Designing a minibinder for an FeS cluster biogenesis protein

The binder covers a largely hydrophobic surface of strands and an adjoining helix, bordered by charged side chains, on an FeS cluster biogenesis domain-containing protein from Anaerobacillus.

Target sequence: MVFEISQSAAEFYKNEFVLGNNEAVRLFVRGAEGFFIGVEKDLLEKESHIIEKNGVKFFITENDQWHFEGKTLDFDPKTESMILS

Starting binder, 65 residues: QSKKEEIFKPVRMEVEVGGEERTVFALFPEELLKLKELEEEEIINYFLAYYLKSELLEEYKKKLQ

The two are predicted to dock like this:
Amino acid sequence: MVFEISQSAAEFYKNEFVLGNNEAVRLFVRGAEGFFIGVEKDLLEKESHIIEKNGVKFFITENDQWHFEGKTLDFDPKTESMILS
Amino acid sequence: QSKKEEIFKPVRMEVEVGGEERTVFALFPEELLKLKELEEEEIINYFLAYYLKSELLEEYKKKLQ
Repeated sequence: MVFEISQSAAEFYKNEFVLGNNEAVRLFVRGAEGFFIGVEKDLLEKESHIIEKNGVKFFITENDQWHFEGKTLDFDPKTESMILS
Repeated sequence: QSKKEEIFKPVRMEVEVGGEERTVFALFPEELLKLKELEEEEIINYFLAYYLKSELLEEYKKKLQ
């Protein structure tokens, strides 16, 4: 799949999580039709889409990839908003 | 042909799962928040219900008896 995370978005989460060995930042979808996106620290899953940006590993498991396909996650520090486009 | 950007408000929360505290960010679509006129507490409750659905749904049902 194709999915990008901006430097700004990666920096936001880098400051929020303390990642140990084999841990990474997971992006996932909850709710009917993917209304809710969640971000949490979790054990890295080897059969996922892995993105490394700004020294932080992110991953999306197969069941959640449909929501992120072909998009970029960005963070606007002025509005404190995440933008998925 | 307008391009739609999905704009989300990241809401940081501390949740307890199996006696372990976790940090989770809920990204709620800004437009959905306006349409439903939800307050932050209601957003958190919505997310928790779906985030914890598999394991905690059974524990939640027991508390609601």

The binder's two strands pair with target strands through backbone hydrogen bonds, while its second helix lies against the target's sheet. All structures and binding outcomes here are computed, and none is measured. Each step alters the parent sequence, meaning the best design so far, and only a step that improves on it is carried forward.

Q: What comes of E6V, F8M and L27E in the strands, with L33E in the first helix?

A: The set is predicted to be harmless, and the parent sequence stays. Binder Val6 gives up a salt bridge to target Lys71, and Met8 packs against target Met82 instead of Leu84. Binder Glu27 trades contact with target Val39 for a hydrogen bond to Tyr13, while position 33 stays off the interface. The backbone pairing survives, which may explain the tolerance.

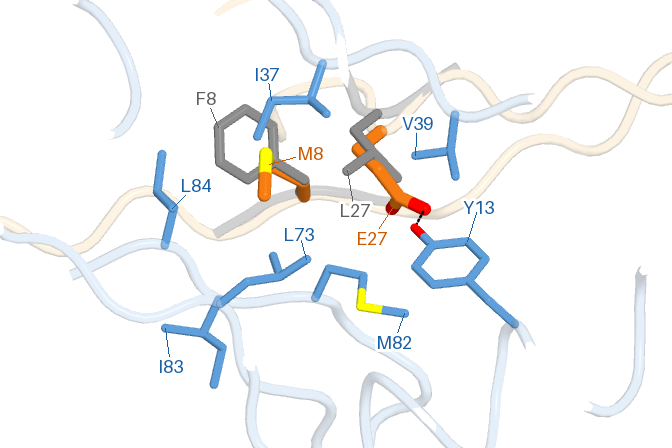
L27E and F8M near target Tyr13, Ile37 and Met82, with old side chains gray, new ones orange and target residues blue. Each close-up shows one of several predicted models, with close polar atoms joined by dashes; the text goes by what most predictions agree on, which may be fewer bonds.

Q: How do the helix changes L32I and Y50F fare?

A: Predicted binding is about the same, so neither is kept. Binder Ile32 picks up target Phe35. Binder Phe50 meets target Gly31 just as tyrosine does, suggesting that the hydroxyl matters little.

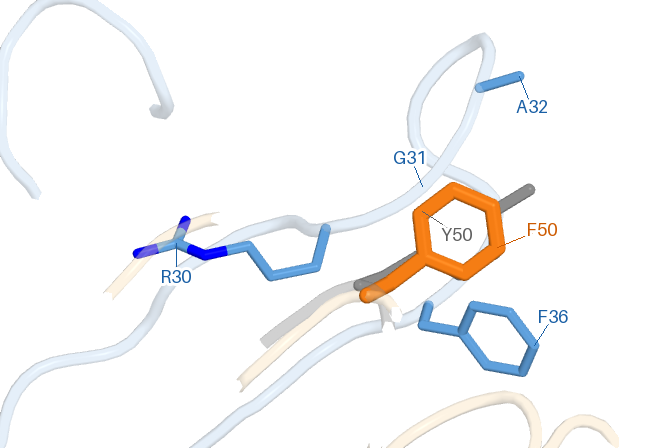
Y50F beside target Arg30, Gly31 and Phe36.

Q: What about P10R, A26V and F28H in the strands, with Y46E in the second helix?

A: This is a far poorer predicted binder, with no reliable placement on the target. In the parent sequence, Pro10 touches target Phe12 and Met82, while binder Phe28 and Tyr46 touch target Phe36. Charged or polar replacements probably suit these greasy patches badly.

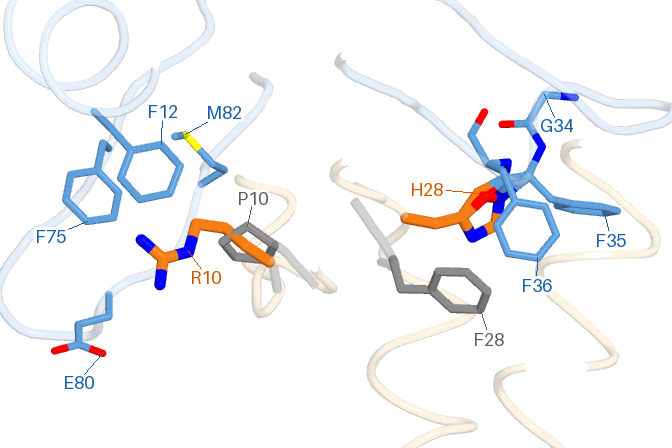
P10R and F28H with target Phe12, Phe36 and Met82.

Q: What happens with F25Q, L27I and Y50F?

A: They are predicted to be harmful, and the binding position becomes uncertain. Binder Phe25 ordinarily nestles among target Phe12, Tyr13, Glu16 and Phe17, a mostly aromatic pocket that polar glutamine may fill poorly. Since Y50F is tolerated earlier, suspicion falls on the two strand changes.

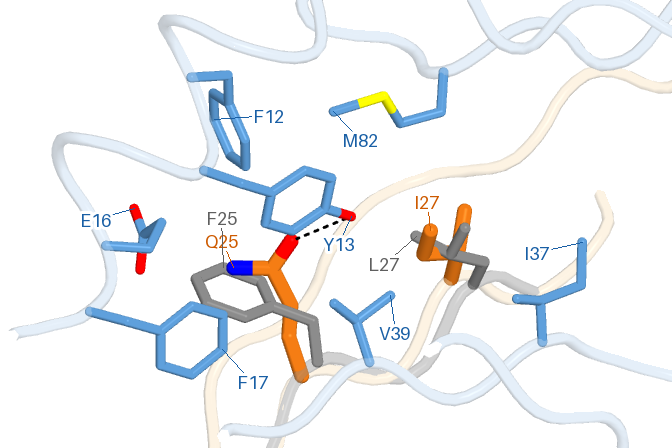
F25Q and L27I among target Phe12, Tyr13, Phe17 and Ile37.

Q: How do the strands take F8V, F25L and A26P?

A: The result is a much poorer predicted binder, whose contacts cannot be trusted. Two interface rings give way to smaller side chains. Proline also removes a backbone NH and may distort the strand between binder positions 25 and 27, which pair with target Val39 and Ile37.

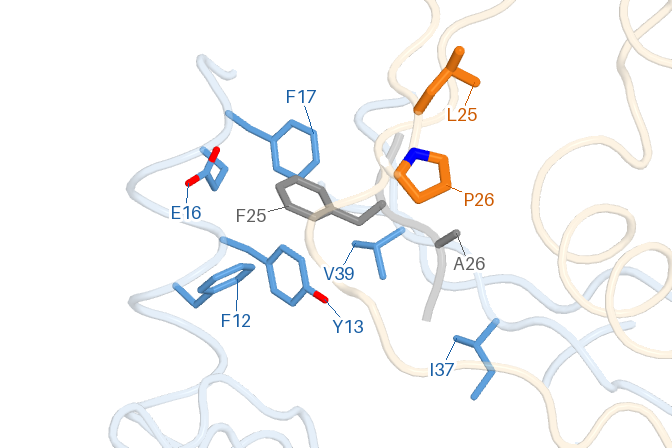
F25L and A26P laid onto the parent's pose, near target Tyr13, Ile37 and Val39.

Q: What do R12K in the first strand and F47Y, Y50E and Y51R in the second helix do?

A: They make a poorer predicted binder. Binder Lys12 preserves the salt bridge to target Glu16, but the helix loses its contacts with target Phe28, Gly31, Gly38 and Glu40. Binder Leu48 and Arg51 now meet target Phe36 in place of positions 46 and 47, and Glu59 pairs with target Arg26. The helix seems to settle into a less favorable position.

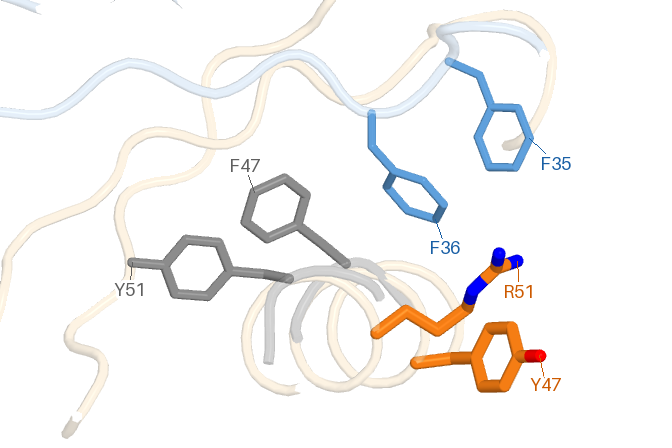
Y51R and F47Y near target Phe35 and Phe36, with the old binder laid onto the new pose.

Q: What follows from R22I, T23N and L27I in the second strand, with Y50K?

A: The combination is predicted to be very harmful, and no dependable complex emerges. In the parent sequence, Thr23 touches target Phe17, and binder Leu27 lies against target Ile37, Val39 and Met82. Asparagine and the differently branched isoleucine may upset this packing, but no change is isolated.

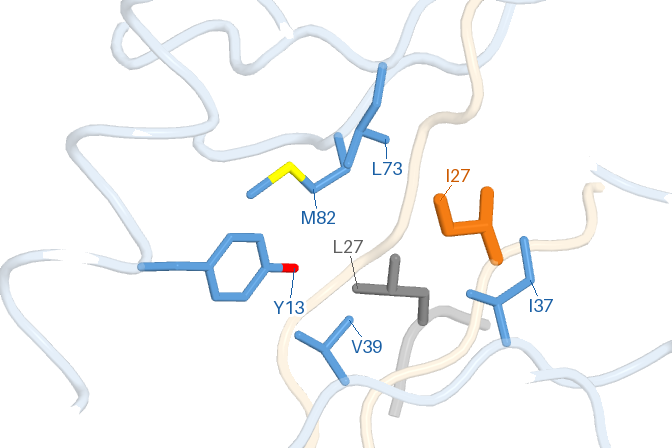
L27I laid onto the parent's pose, near target Ile37, Val39 and Met82.

Q: How do E5T, E6P, T23Q and F47L turn out?

A: They give a poorer predicted binder of uncertain placement. In the parent sequence, loop residue Glu5 rests on target Ile83 and Ser85, Glu6 pairs with the backbone of target Leu84, and Phe47 covers target Phe36 and Gly38. Proline may disturb that pairing, and leucine may cover less than the ring.

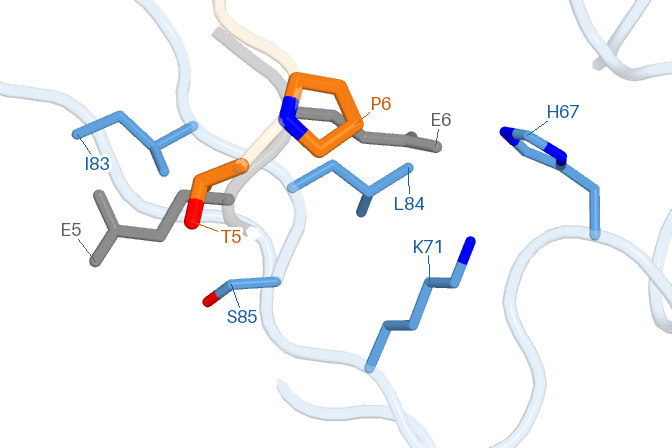
E6P and E5T beside target Ile83, Leu84 and Ser85.

Q: And R22K, F25M, F28S and F47Y?

A: Predicted binding is far poorer, with no trustworthy pose. Three interface phenylalanines change at once. Serine is probably too small to replace binder Phe28 against target Phe36, though the blame cannot be assigned to one change.

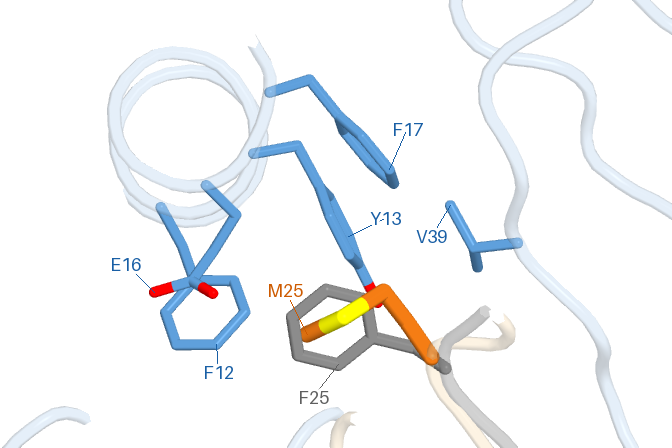
F25M among target Phe12, Tyr13, Glu16 and Phe17.

Q: What is the effect of F25T with L27M?

A: The pair is predicted to be harmless, but brings no gain and is not kept. Binder Thr25 touches only target Phe17 and Val39, while Met27 reaches farther than leucine, adding target Tyr13 and Leu73. Binder Pro29 also gains target Phe35 and Phe36. The extra packing may offset the lost ring.

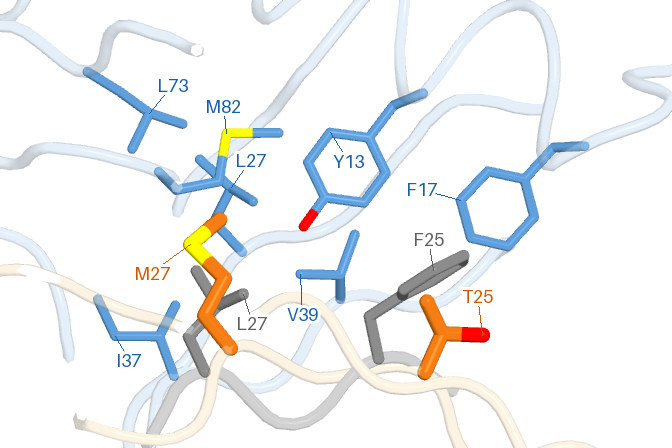
L27M and F25T with target Tyr13, Phe17, Val39 and Leu73.

Q: What comes of P10I with L27E?

A: This is a better predicted binder and becomes the parent sequence. Binder Ile10 keeps target Phe12 and Met82 and adds Phe75, plausibly filling the hydrophobic pocket more fully than proline. Binder Glu27 hydrogen bonds to target Tyr13 while retaining leucine's packing partners. L27E appears earlier in a neutral set, which hints at P10I as the source of the gain without proving it.

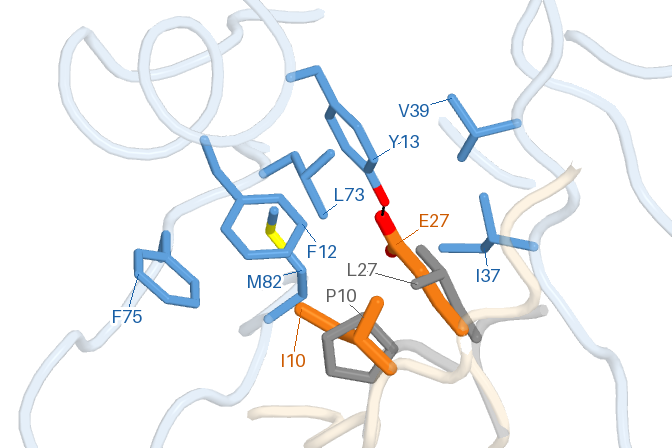
L27E and P10I with target Phe12, Tyr13, Phe75 and Met82.

Q: How do F8M, F28Y, Y50L and Y51H fare?

A: Together they are predicted to be helpful, and all four are carried forward. Binder Met8 holds target Ile37 and Met82 but lets go of Leu84, and Tyr28 stays on target Phe36. Binder Leu50 leaves target Gly31 and Ala32 for Phe36, while His51 moves its hydrogen bond from target Glu40 to Arg30. Fuller enclosure of target Phe36 is one possible reason.

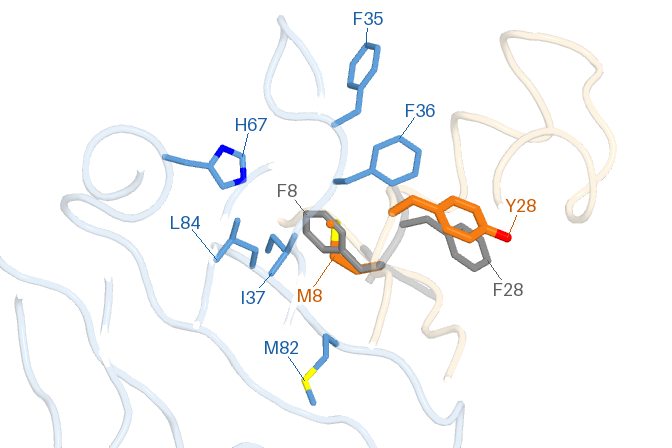
F8M and F28Y near target Phe36, Ile37 and Met82.

Q: What about I10V, R22N and I43K?

A: The outcome is a far poorer predicted binder with no settled placement. Valine shortens the side chain that reaches target Phe75. Lysine puts a charge where binder Ile43, in the second helix, lies against target Phe36. Either could weaken a hydrophobic patch, whereas binder Arg22 only grazes the target.

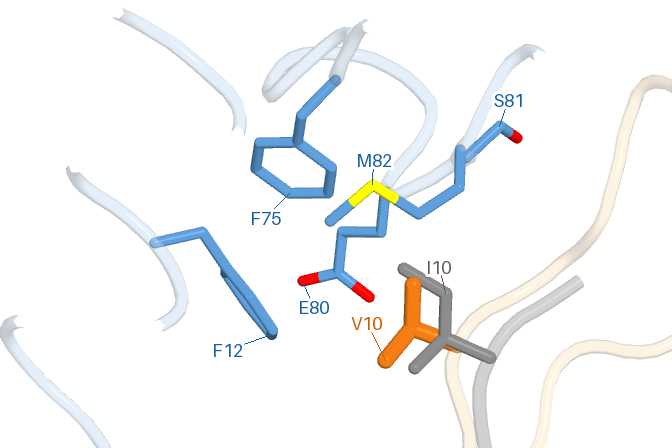
I10V with target Phe12, Phe75 and Met82.

Q: How does the second helix take I43W and L50W?

A: The pair is predicted to be harmful. Binder Trp43 still meets target Phe36, but Trp50 leaves that ring for target Gly31 and Ala32, much like the earlier tyrosine. Leucine's smaller size may fit better beside target Phe36.

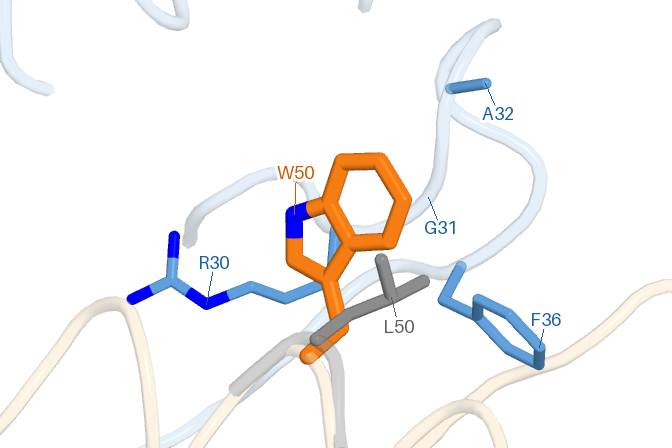
L50W beside target Arg30, Gly31, Ala32 and Phe36.

Q: What happens with T23N, V24K, E27D and S54P?

A: They are predicted to be very harmful, leaving the pose in doubt. Aspartate may be too short for binder Glu27's hydrogen bond to target Tyr13. Proline may kink the second helix where Ser54 touches target Arg30.

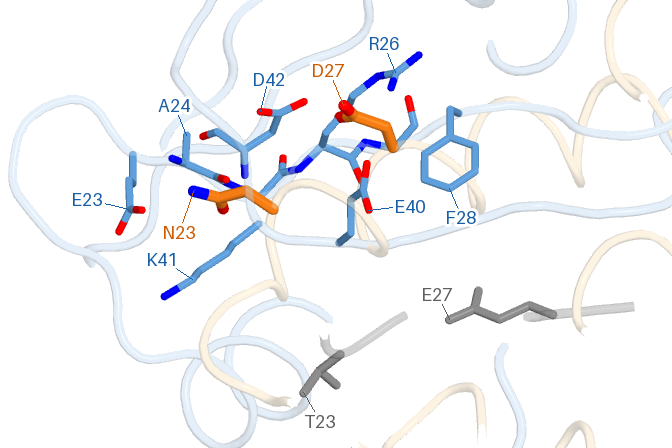
E27D and T23N laid onto the parent's pose, with target Arg26, Phe28 and Glu40.

Q: What do F25L and S54G do?

A: They yield a poorer predicted binder. Binder Leu25 stays in its pocket, exchanging target Phe12 for Tyr13. Binder Gly54 loses contact with target Arg30 and may loosen the helix, making it the likelier cause.

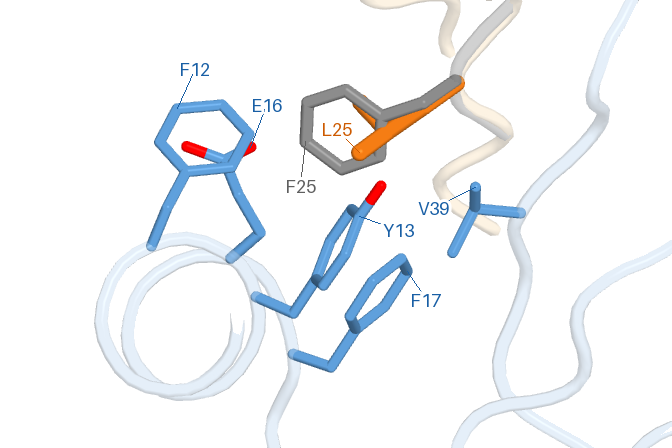
F25L among target Phe12, Tyr13, Phe17 and Val39.

Q: And E5Q with M8T?

A: These are predicted to be harmful. Binder Gln5 keeps glutamate's contacts. Binder Thr8 adds a hydrogen bond to the backbone of target Met82 but no longer packs against Ile37 or Met82, suggesting that hydrophobic reach is worth more here.

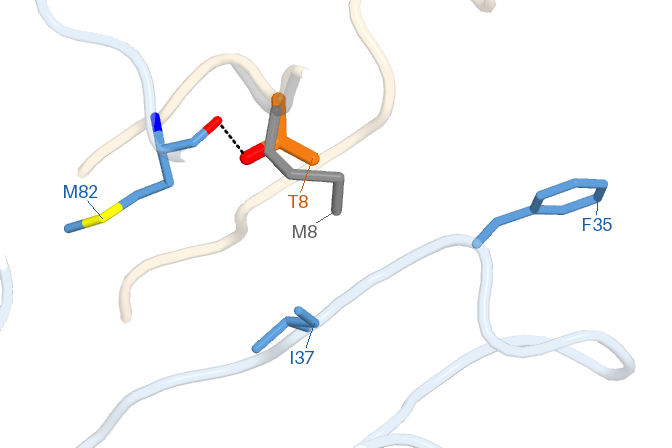
M8T near target Phe35, Ile37 and Met82.

Q: What follows from E6V, F25L and E55K?

A: The set makes a better predicted binder and is kept. Binder Val6 preserves the pairing with target Leu84, and Leu25 again exchanges target Phe12 for Tyr13. In the second helix, Glu55 pairs with target Arg30 but sits near the like-charged Glu40; Lys55 instead forms a salt bridge with Glu40, although target Arg26 is close. Since the other two changes appear earlier in sets that bring no gain, the charge reversal is a plausible, unproven cause.

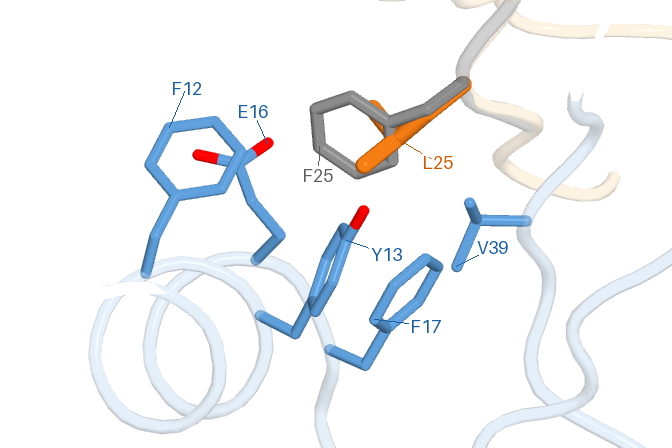
F25L with target Tyr13, Glu16, Phe17 and Val39.

This design is the best overall, a far better predicted binder than the start, with a confidently modelled interface. It carries E6V, F8M, P10I, F25L, L27E, F28Y, Y50L, Y51H and E55K.

Final sequence: QSKKEVIMKIVRMEVEVGGEERTVLAEYPEELLKLKELEEEEIINYFLALHLKSKLLEEYKKKLQ

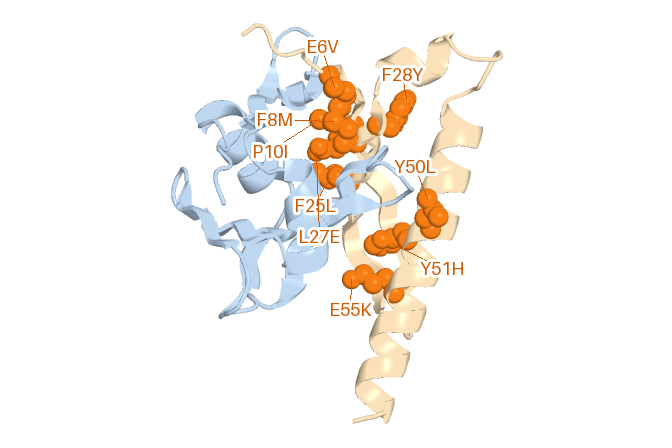
The final complex, with the target pale blue, the binder pale orange and side chains that differ from the start as orange spheres.

The predictions favor a binder whose backbone at positions 6, 8, 25 and 27 pairs with target Leu84, Met82, Val39 and Ile37. Along those strands they favor hydrophobic side chains with enough reach: methionine or phenylalanine at 8, isoleucine at 10, and leucine or phenylalanine at 25. Glutamate suits position 27, where it both packs and hydrogen bonds to target Tyr13.

Target Phe36 is best surrounded by rings at binder positions 28, 46 and 47 and aliphatic side chains at 43 and 50. At the rim, binder Arg12, His51, Lys55 and Glu58 complement target Glu16, Arg30, Glu40 and Arg26. Although the changes come in groups, the predictions argue against charges at 10, 43, 46 and 50, short side chains at 8, tryptophans at 43 and 50, proline at 6 or 26, and proline or glycine at 54.